Designing a small binder for an MTH865 family protein

A phenylalanine stands out from one helix of our target, an MTH865 family protein from Haloarchaeobius. Around it lie two prolines, a valine and a methionine, with charged residues farther out. A 76-residue minibinder is modelled with its second and third helices across this patch.

Target: MDDDAVERELRAQLTAALESAEYPVADPFDLVPAIPGGPQTRFEVGEERYSAMELAVRLADYQSFPYESVDEVVDDVIAAMREEGLL

Starting binder: NSAEEYRKAMEKIIRLLNELLERLRRRPDSYENRKLIKFAKMLIEKAEKIAENATRHDVETFLEFYEALKEIAESQ

Computed backbone of the complex, before any changes:
Amino acid sequence: MDDDAVERELRAQLTAALESAEYPVADPFDLVPAIPGGPQTRFEVGEERYSAMELAVRLADYQSFPYESVDEVVDDVIAAMREEGLL
Amino acid sequence: NSAEEYRKAMEKIIRLLNELLERLRRRPDSYENRKLIKFAKMLIEKAEKIAENATRHDVETFLEFYEALKEIAESQ
């Protein structure tokens, strides 16, 4: 699977997981619990899998709360994952 | 009453988080360990802020955060 396809599929997964949150979202402790499977929800990234909690820990330094929409959160998560070398 | 029980439960979770934080602080310095320490501190700060008025959902949520964080820490 090429890098663009991996990112596209991850974006779809993150959007589906995070669209249930009540926006604006003020901090990760209002965001992660809104995910239907909670912090143990898994996201597929190529051949790797990360839980929501693992990503929250790994990406904590890249947060820009409050977030006004699911698209804003997802864009920031994708960018942060690139910075951390997870994409 | 239920509200007092939820407050007491949150205070217990805060103690568990502080114990985890102390354990993490005694581990060798690493990029990954610093991320865990930062997140544990964020959890404690939030839990302390909401403990006075904690709901049942708050207790269940923060216990789940604690257990997930502990599992990540133990996997390293």
């Amino acid at each position: 699977m090429d890098d663009d396809a991996v990112e596209r599929e991850l974006r779809a997964q993150l959007t589906a997981a995070l669209e249930s949150a009540e926006y604006p979202v003020a901090d990760p402790f209002d965001l992660v619990p809104a995910i239907p499977g909670g912090p143990q929800t898994r996201f597929e990234v190529g051949e790797e899998r990360y839980s929501a909690m693992e990503l929250a820990v790994r990406l904590a330094d890249y947060q820009s709360f409050p977030y006004e929409s699911v698209d804003e959160v997802v864009d920031d998560v994708i960018a942060a994952m690139r910075e951390e070398g997870l994409l | 009453n239920s509200a007092e029980e939820y407050r007491k439960a949150m205070e217990k979770i805060i103690r568990l988080l502080n114990e985890l934080l102390e354990r993490l602080r005694r581990r060798p310095d690493s990029y990954e360990n610093r991320k865990l320490i930062k997140f544990a501190k964020m959890l404690i700060e939030k839990a302390e802020k909401i403990a006075e008025n904690a709901t049942r959902h708050d207790v269940e949520t923060f216990l789940e955060f604690y257990e997930a964080l502990k599992e990540i820490a133990e996997s390293q």

Every structure here is computed, and every outcome reflects a prediction of the interface rather than a measurement. Each mutant is compared with the parent, the best design so far. Swaps are always in the binder.

1. Problem: How does K38M+M42I bind compared with the parent? Solution: It is predicted to bind far more weakly. M38 lies against the target's A60 and D61 but cannot keep the lysine's salt bridge to D61. I42 still touches the target's F29, while the binder's F39 loses contact with that ring. Either swap could be responsible.

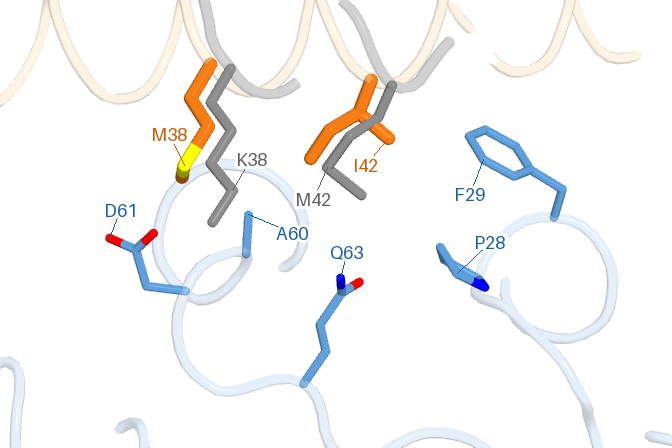
K38M and M42I near the target's F29, A60 and D61, with old side chains in gray, new ones in orange and target residues in blue. The close-ups each come from a single predicted structure, whose polar contacts are dashed; the text goes by what most predictions agree on, which may be fewer bonds.

2. Problem: True or false: E64H+A68L+L69Y binds less tightly than the parent? Solution: True, according to the prediction. H64 only grazes the target's P39. The larger L68 adds the target's P39 and Q40 to its M53 contact, and Y69 adds V57, but the binder's L36, F39 and M42 each lose a contact. Extra bulk on helix 3 may be lifting helix 2.

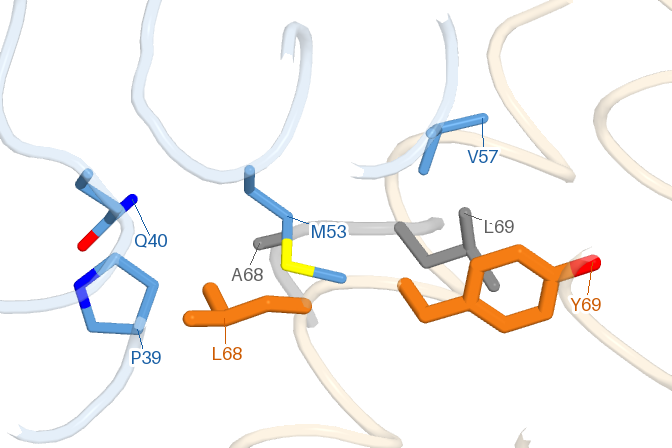
A68L and L69Y with the target's P39, Q40, M53 and V57.

3. Problem: Does K35W+K46W push affinity up or down? Solution: Sharply down, in the model. In the parent, K35 forms salt bridges with the target's D61 and E84 and a hydrogen bond to its R58 backbone, while K46 pairs with the target's D27. Tryptophans remove both positive charges, and the mutant finds no reliable placement.

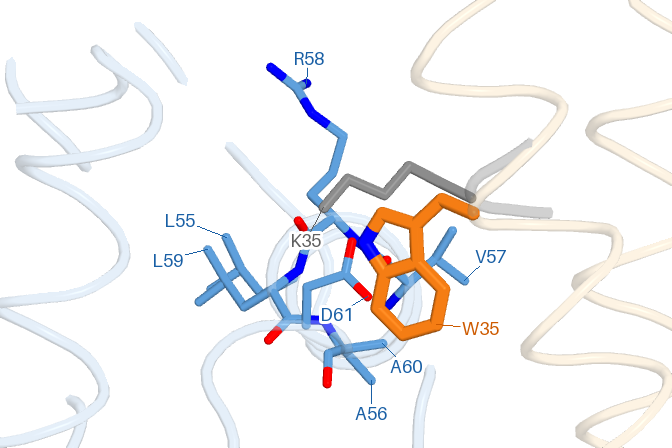
K35W near the target's V57, R58 and D61, with the mutant laid onto the parent's pose.

4. Problem: How would L69F+I72E change the interaction? Solution: The predicted strength hardly changes, so the parent stays. F69 keeps the target's M53 and reaches V57. E72 gives up M53 and brings a negative charge close to the target's E54. A gain and a penalty may cancel, or both may be small.

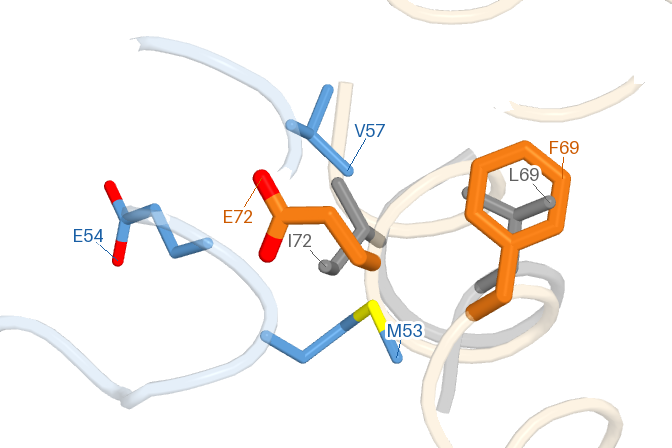
L69F and I72E beside the target's M53, E54 and V57.

5. Problem: How does K12E+E64F+E71A compare with the parent? Solution: Its predicted binding is much weaker. Position 12 makes no lasting target contact either way. F64 loses the glutamate's contact with the target's P39, and A71 cannot hydrogen bond to the target's Q40. Releasing this loop may loosen the wider interface, since the binder's F39, M42 and L69 also lose contacts.

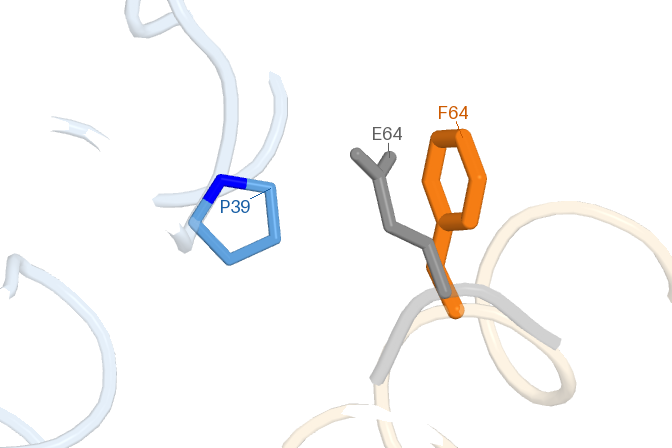
E64F and the target's P39.

6. Problem: True or false: K35D+A68Y binds less tightly than the parent? Solution: True, and by a wide predicted margin. The mutant has no dependable pose to inspect. Aspartate would put a negative charge where lysine paired with the target's D61 and E84, and tyrosine might crowd the target's M53, where alanine fitted.

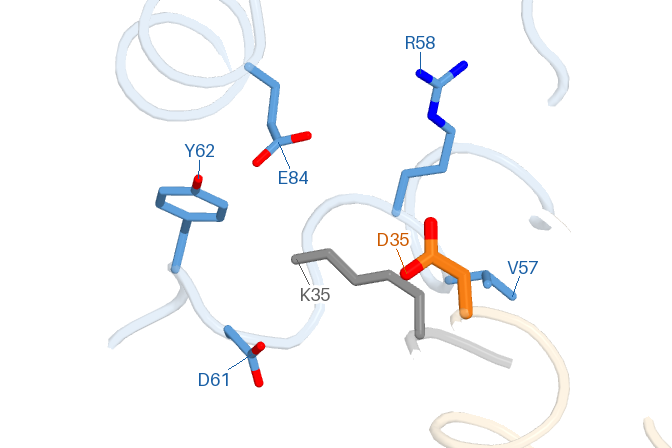
K35D with the target's R58, D61 and E84.

7. Problem: Does K38Y move affinity up or down? Solution: Neither, the prediction suggests, and the parent stays. Tyrosine trades the salt bridge to the target's D61 for packing against A60 and D61. That bridge therefore looks dispensable, which casts some suspicion on M42I in mutant 1.

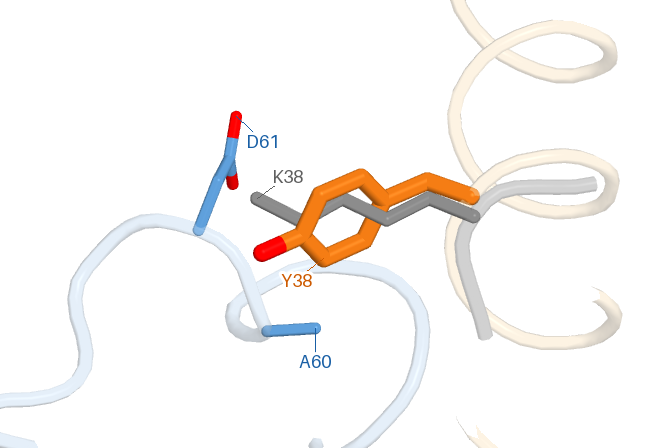
K38Y beside the target's A60 and D61.

8. Problem: What would L36I do to the interaction? Solution: Little is expected to change, and the swap is not kept. Leucine rests on the target's V57, whereas isoleucine, branched nearer the backbone, just brushes it. Close packing here seems to matter little.

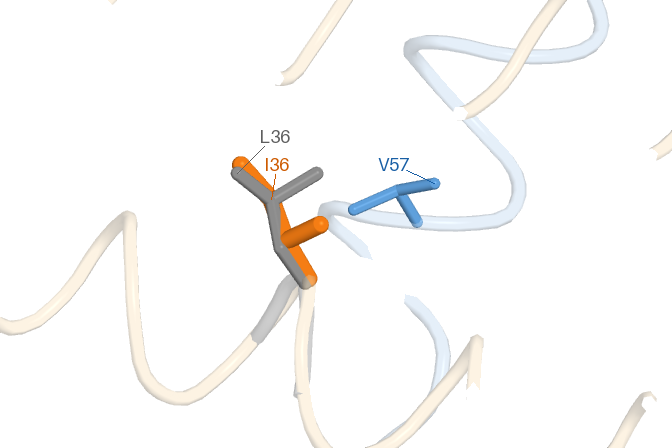
L36I and the target's V57.

9. Problem: How does L43T bind relative to the parent? Solution: It is predicted to bind more tightly and becomes the new parent. Both residues lie against the target's F29, so the contacts alone don't explain the gain. Perhaps the smaller threonine leaves the ring more room while still offering it a methyl group.

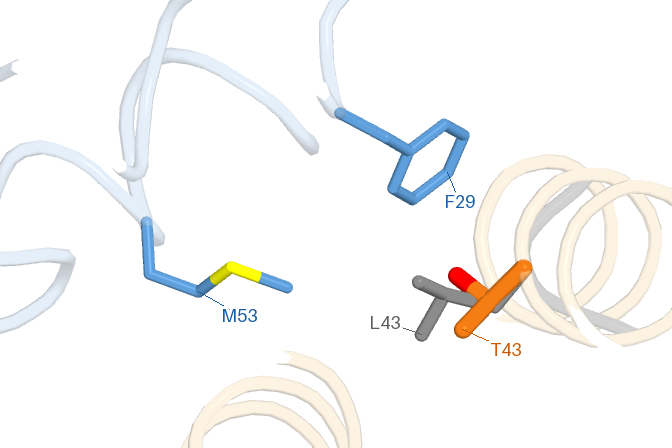
L43T with the target's F29 and M53.

10. Problem: True or false: K38S+T61V binds less tightly than the parent? Solution: False; predicted binding is tighter, and both swaps carry forward. S38 gives up the salt bridge and scarcely reaches the target's D61, while the binder's F39 trades the target's F29 for A60. V61 keeps threonine's contact with the target's P33 but has a methyl in place of the hydroxyl, plausibly a better match for proline's nonpolar ring. Neither swap is tested alone.

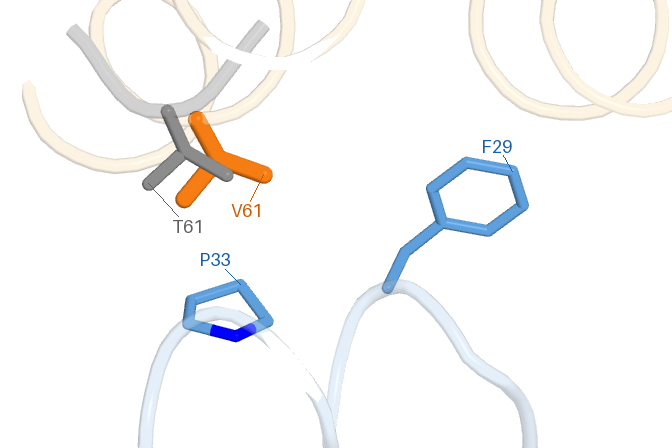
T61V with the target's F29 and P33.

11. Problem: Does Y6N+R27Q+A40I raise or lower affinity? Solution: It raises the predicted affinity, and all three swaps join the parent. None of these positions holds a steady target contact before or after. An effect on the binder's own fold is possible, but the contacts offer no explanation.

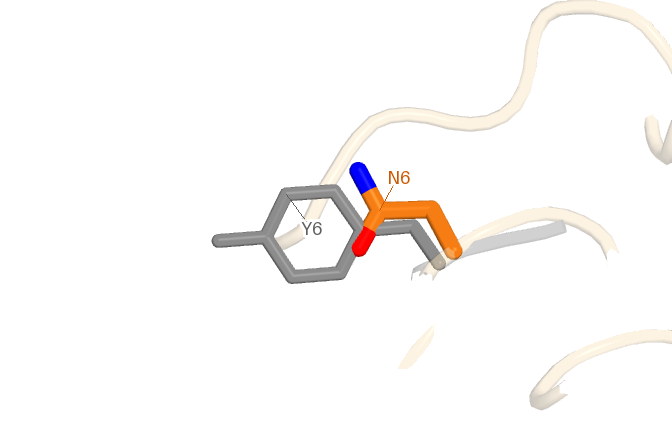
Y6N, with no target residue close enough to be drawn.

12. Problem: How would F65L+A68L+L69M affect the interaction? Solution: It would weaken it greatly, the model predicts. F65 spans the target's F29, V32, P33 and M53, while leucine keeps only F29 and M53. M69 stays on M53, and L68 extends to the target's P39 and Q40. The binder's E71 and I72 lose their contacts despite gains along helix 2, so bulk at 68 may be prying the end of helix 3 away.

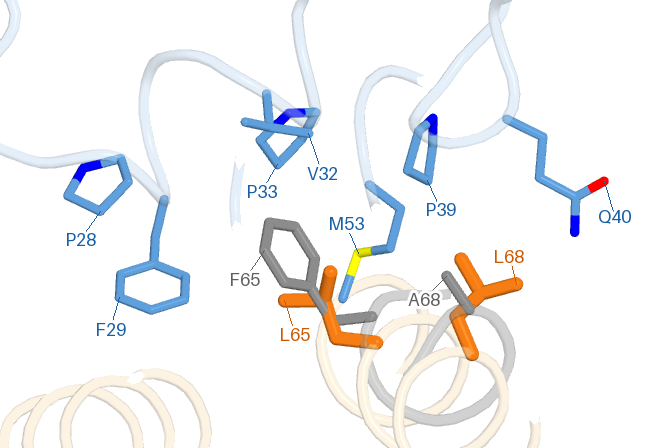
F65L and A68L among the target's F29, V32, P33, P39, Q40 and M53.

13. Problem: How does K35E+M42I+F65N bind next to the parent? Solution: Far more weakly, by prediction. No trustworthy pose emerges. E35 reverses the charge that paired with the target's D61, I42 changes a neighbor of the target's F29, and N65 puts a polar amide where a ring covered nonpolar surface. Any of these could contribute.

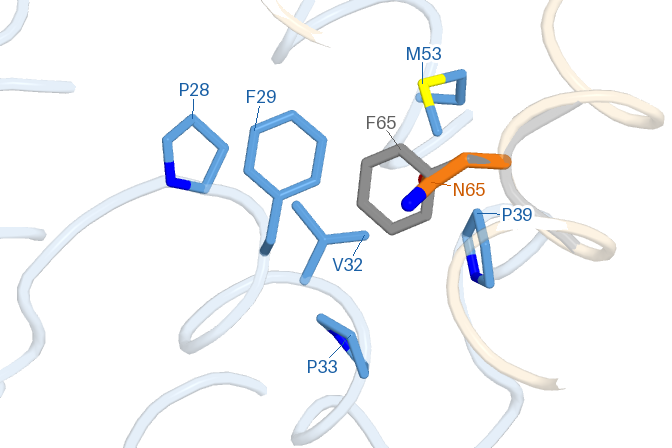
F65N near the target's F29, V32, P33 and M53, with the mutant laid onto the parent's pose.

14. Problem: True or false: F62M binds less tightly than the parent? Solution: False; computed binding is roughly equal, and the parent stays. Methionine takes over the contact with the target's F29, suggesting that a flexible nonpolar chain serves as well as a ring here.

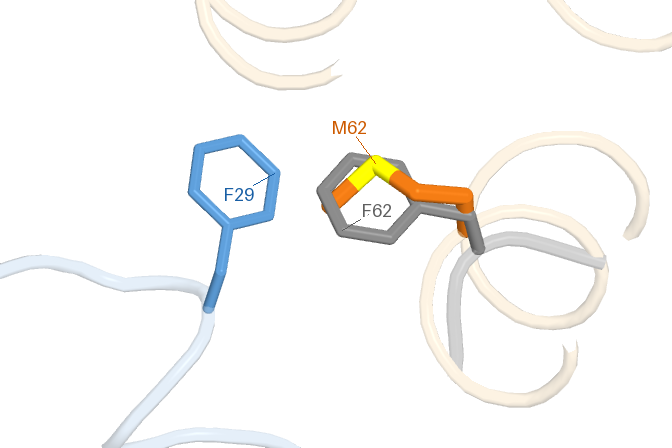
F62M beside the target's F29.

15. Problem: Which way does E32F push affinity? Solution: Neither way, it seems from the prediction, so it is not kept. The glutamate has no stable target contact. Phenylalanine settles against the target's V57 and R58, and the binder's K35 picks up a salt bridge to the target's E84. Added contacts evidently need not bring a predicted gain.

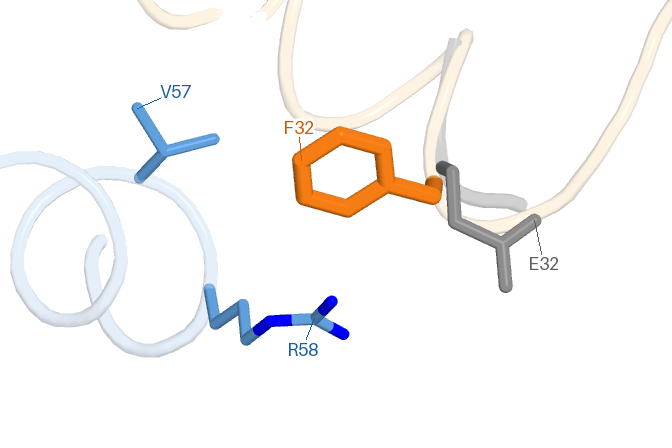
E32F with the target's V57 and R58.

16. Problem: How would E64F change the interaction? Solution: It is expected to weaken it. Both side chains touch the target's P39, so no lost contact accounts for the drop. A slender, polar glutamate may suit the edge of this loop better than a rigid ring, which would also fit mutants 2 and 5.

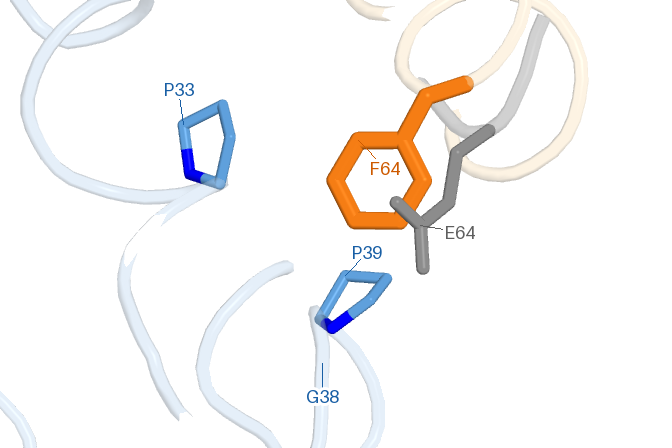
E64F near the target's P33, G38 and P39.

17. Problem: How does Y31F+F39H+F65Y compare with the parent? Solution: It is modelled as a much weaker binder. Without its hydroxyl, F31 loses the hydrogen bond and packing with the target's E84. The smaller, more polar H39 keeps the target's A56 and V57 but drops M53 and A60. Y65 retains the phenylalanine's contacts, though it brings a hydroxyl to a nonpolar patch. The blame cannot be divided.

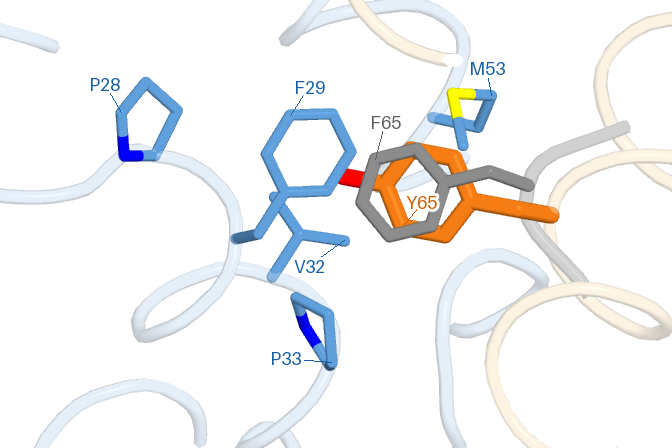
F65Y among the target's F29, V32, P33 and M53.

18. Problem: True or false: K35W binds less tightly than the parent? Solution: True, with a large predicted loss. Tryptophan leans on the target's R58 but forfeits the hydrogen bond to its backbone and the salt bridge to D61. The binder's Y31 also loses the target's E84. This single swap points to lysine as an anchor, consistent with mutants 3, 6 and 13.

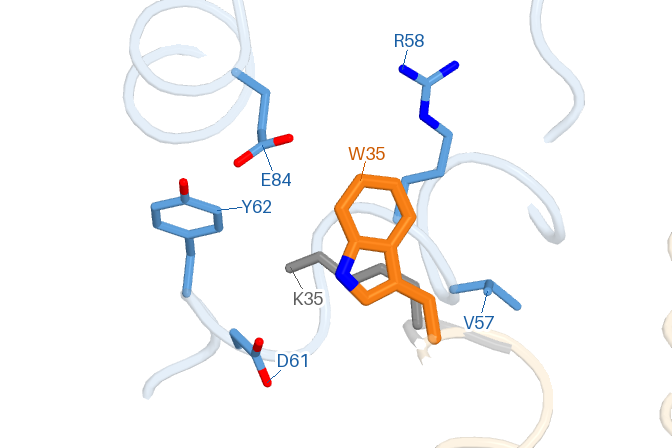
K35W with the target's R58, D61 and E84.

19. Problem: Does E32F+F65T+I72L send affinity up or down? Solution: Predicted affinity stays about level, and the parent stands. F32 again meets the target's V57 and R58, and L72 keeps isoleucine's contacts with the target's M53 and E54. T65 retains only M53, while the binder's K35 gains the target's E84 and A68 gains P39. These additions may compensate, but the ring at 65 is apparently not essential in every setting.

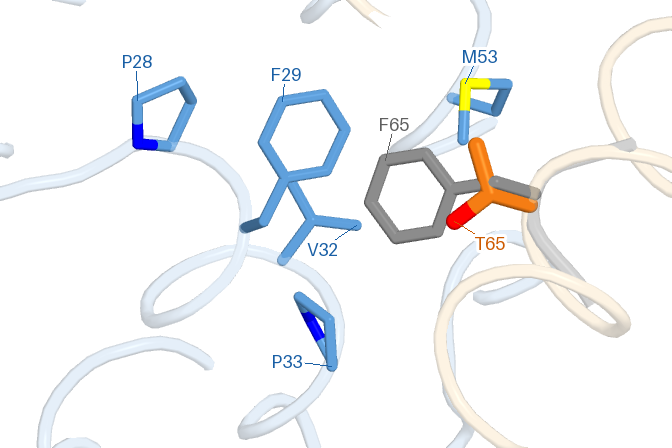
F65T with the target's F29, V32, P33 and M53.

The best design is mutant 11, which carries Y6N+R27Q+K38S+A40I+L43T+T61V. It is predicted to bind far better than the starting binder, with a confidently modelled interface.

Final binder: NSAEENRKAMEKIIRLLNELLERLRRQPDSYENRKLISFIKMTIEKAEKIAENATRHDVEVFLEFYEALKEIAESQ

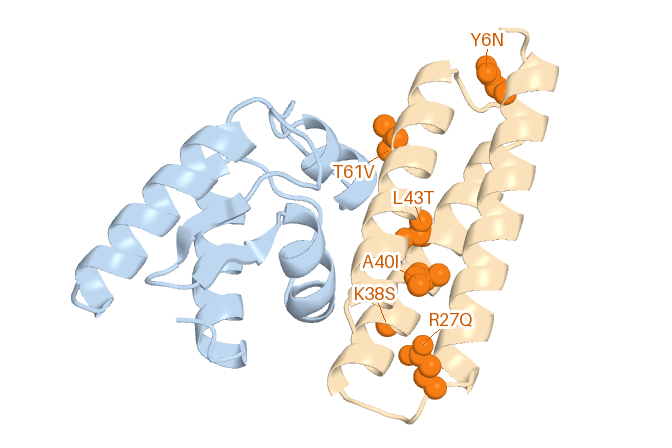
The final complex, with the target in pale blue, the binder in pale orange and side chains that differ from the start as orange spheres.

What does this target want? The predictions favor a nonpolar center with well-matched polar edges. The binder's M42, T43 and F62 surround the target's F29, with threonine preferred to leucine at 43 and methionine acceptable at 62. The binder's F39, V61, F65, A68, L69 and I72 cover the neighboring surface, including the target's P33 and M53. Phenylalanine makes the broadest contacts at 39 and 65, although neither position is tested alone.

At the edges, the clearest preference is lysine at binder position 35, facing the target's D61 and R58 backbone. The best design also keeps Y31 with the target's E84, K46 with D27, E64 with P39 and E71 with Q40. Binder position 38 needs no positive charge.

The predictions argue against tryptophan or acidic residues at 35 and phenylalanine at 64. Bulk at 68 and isoleucine at 42 also deserve caution, though they appear only alongside other swaps.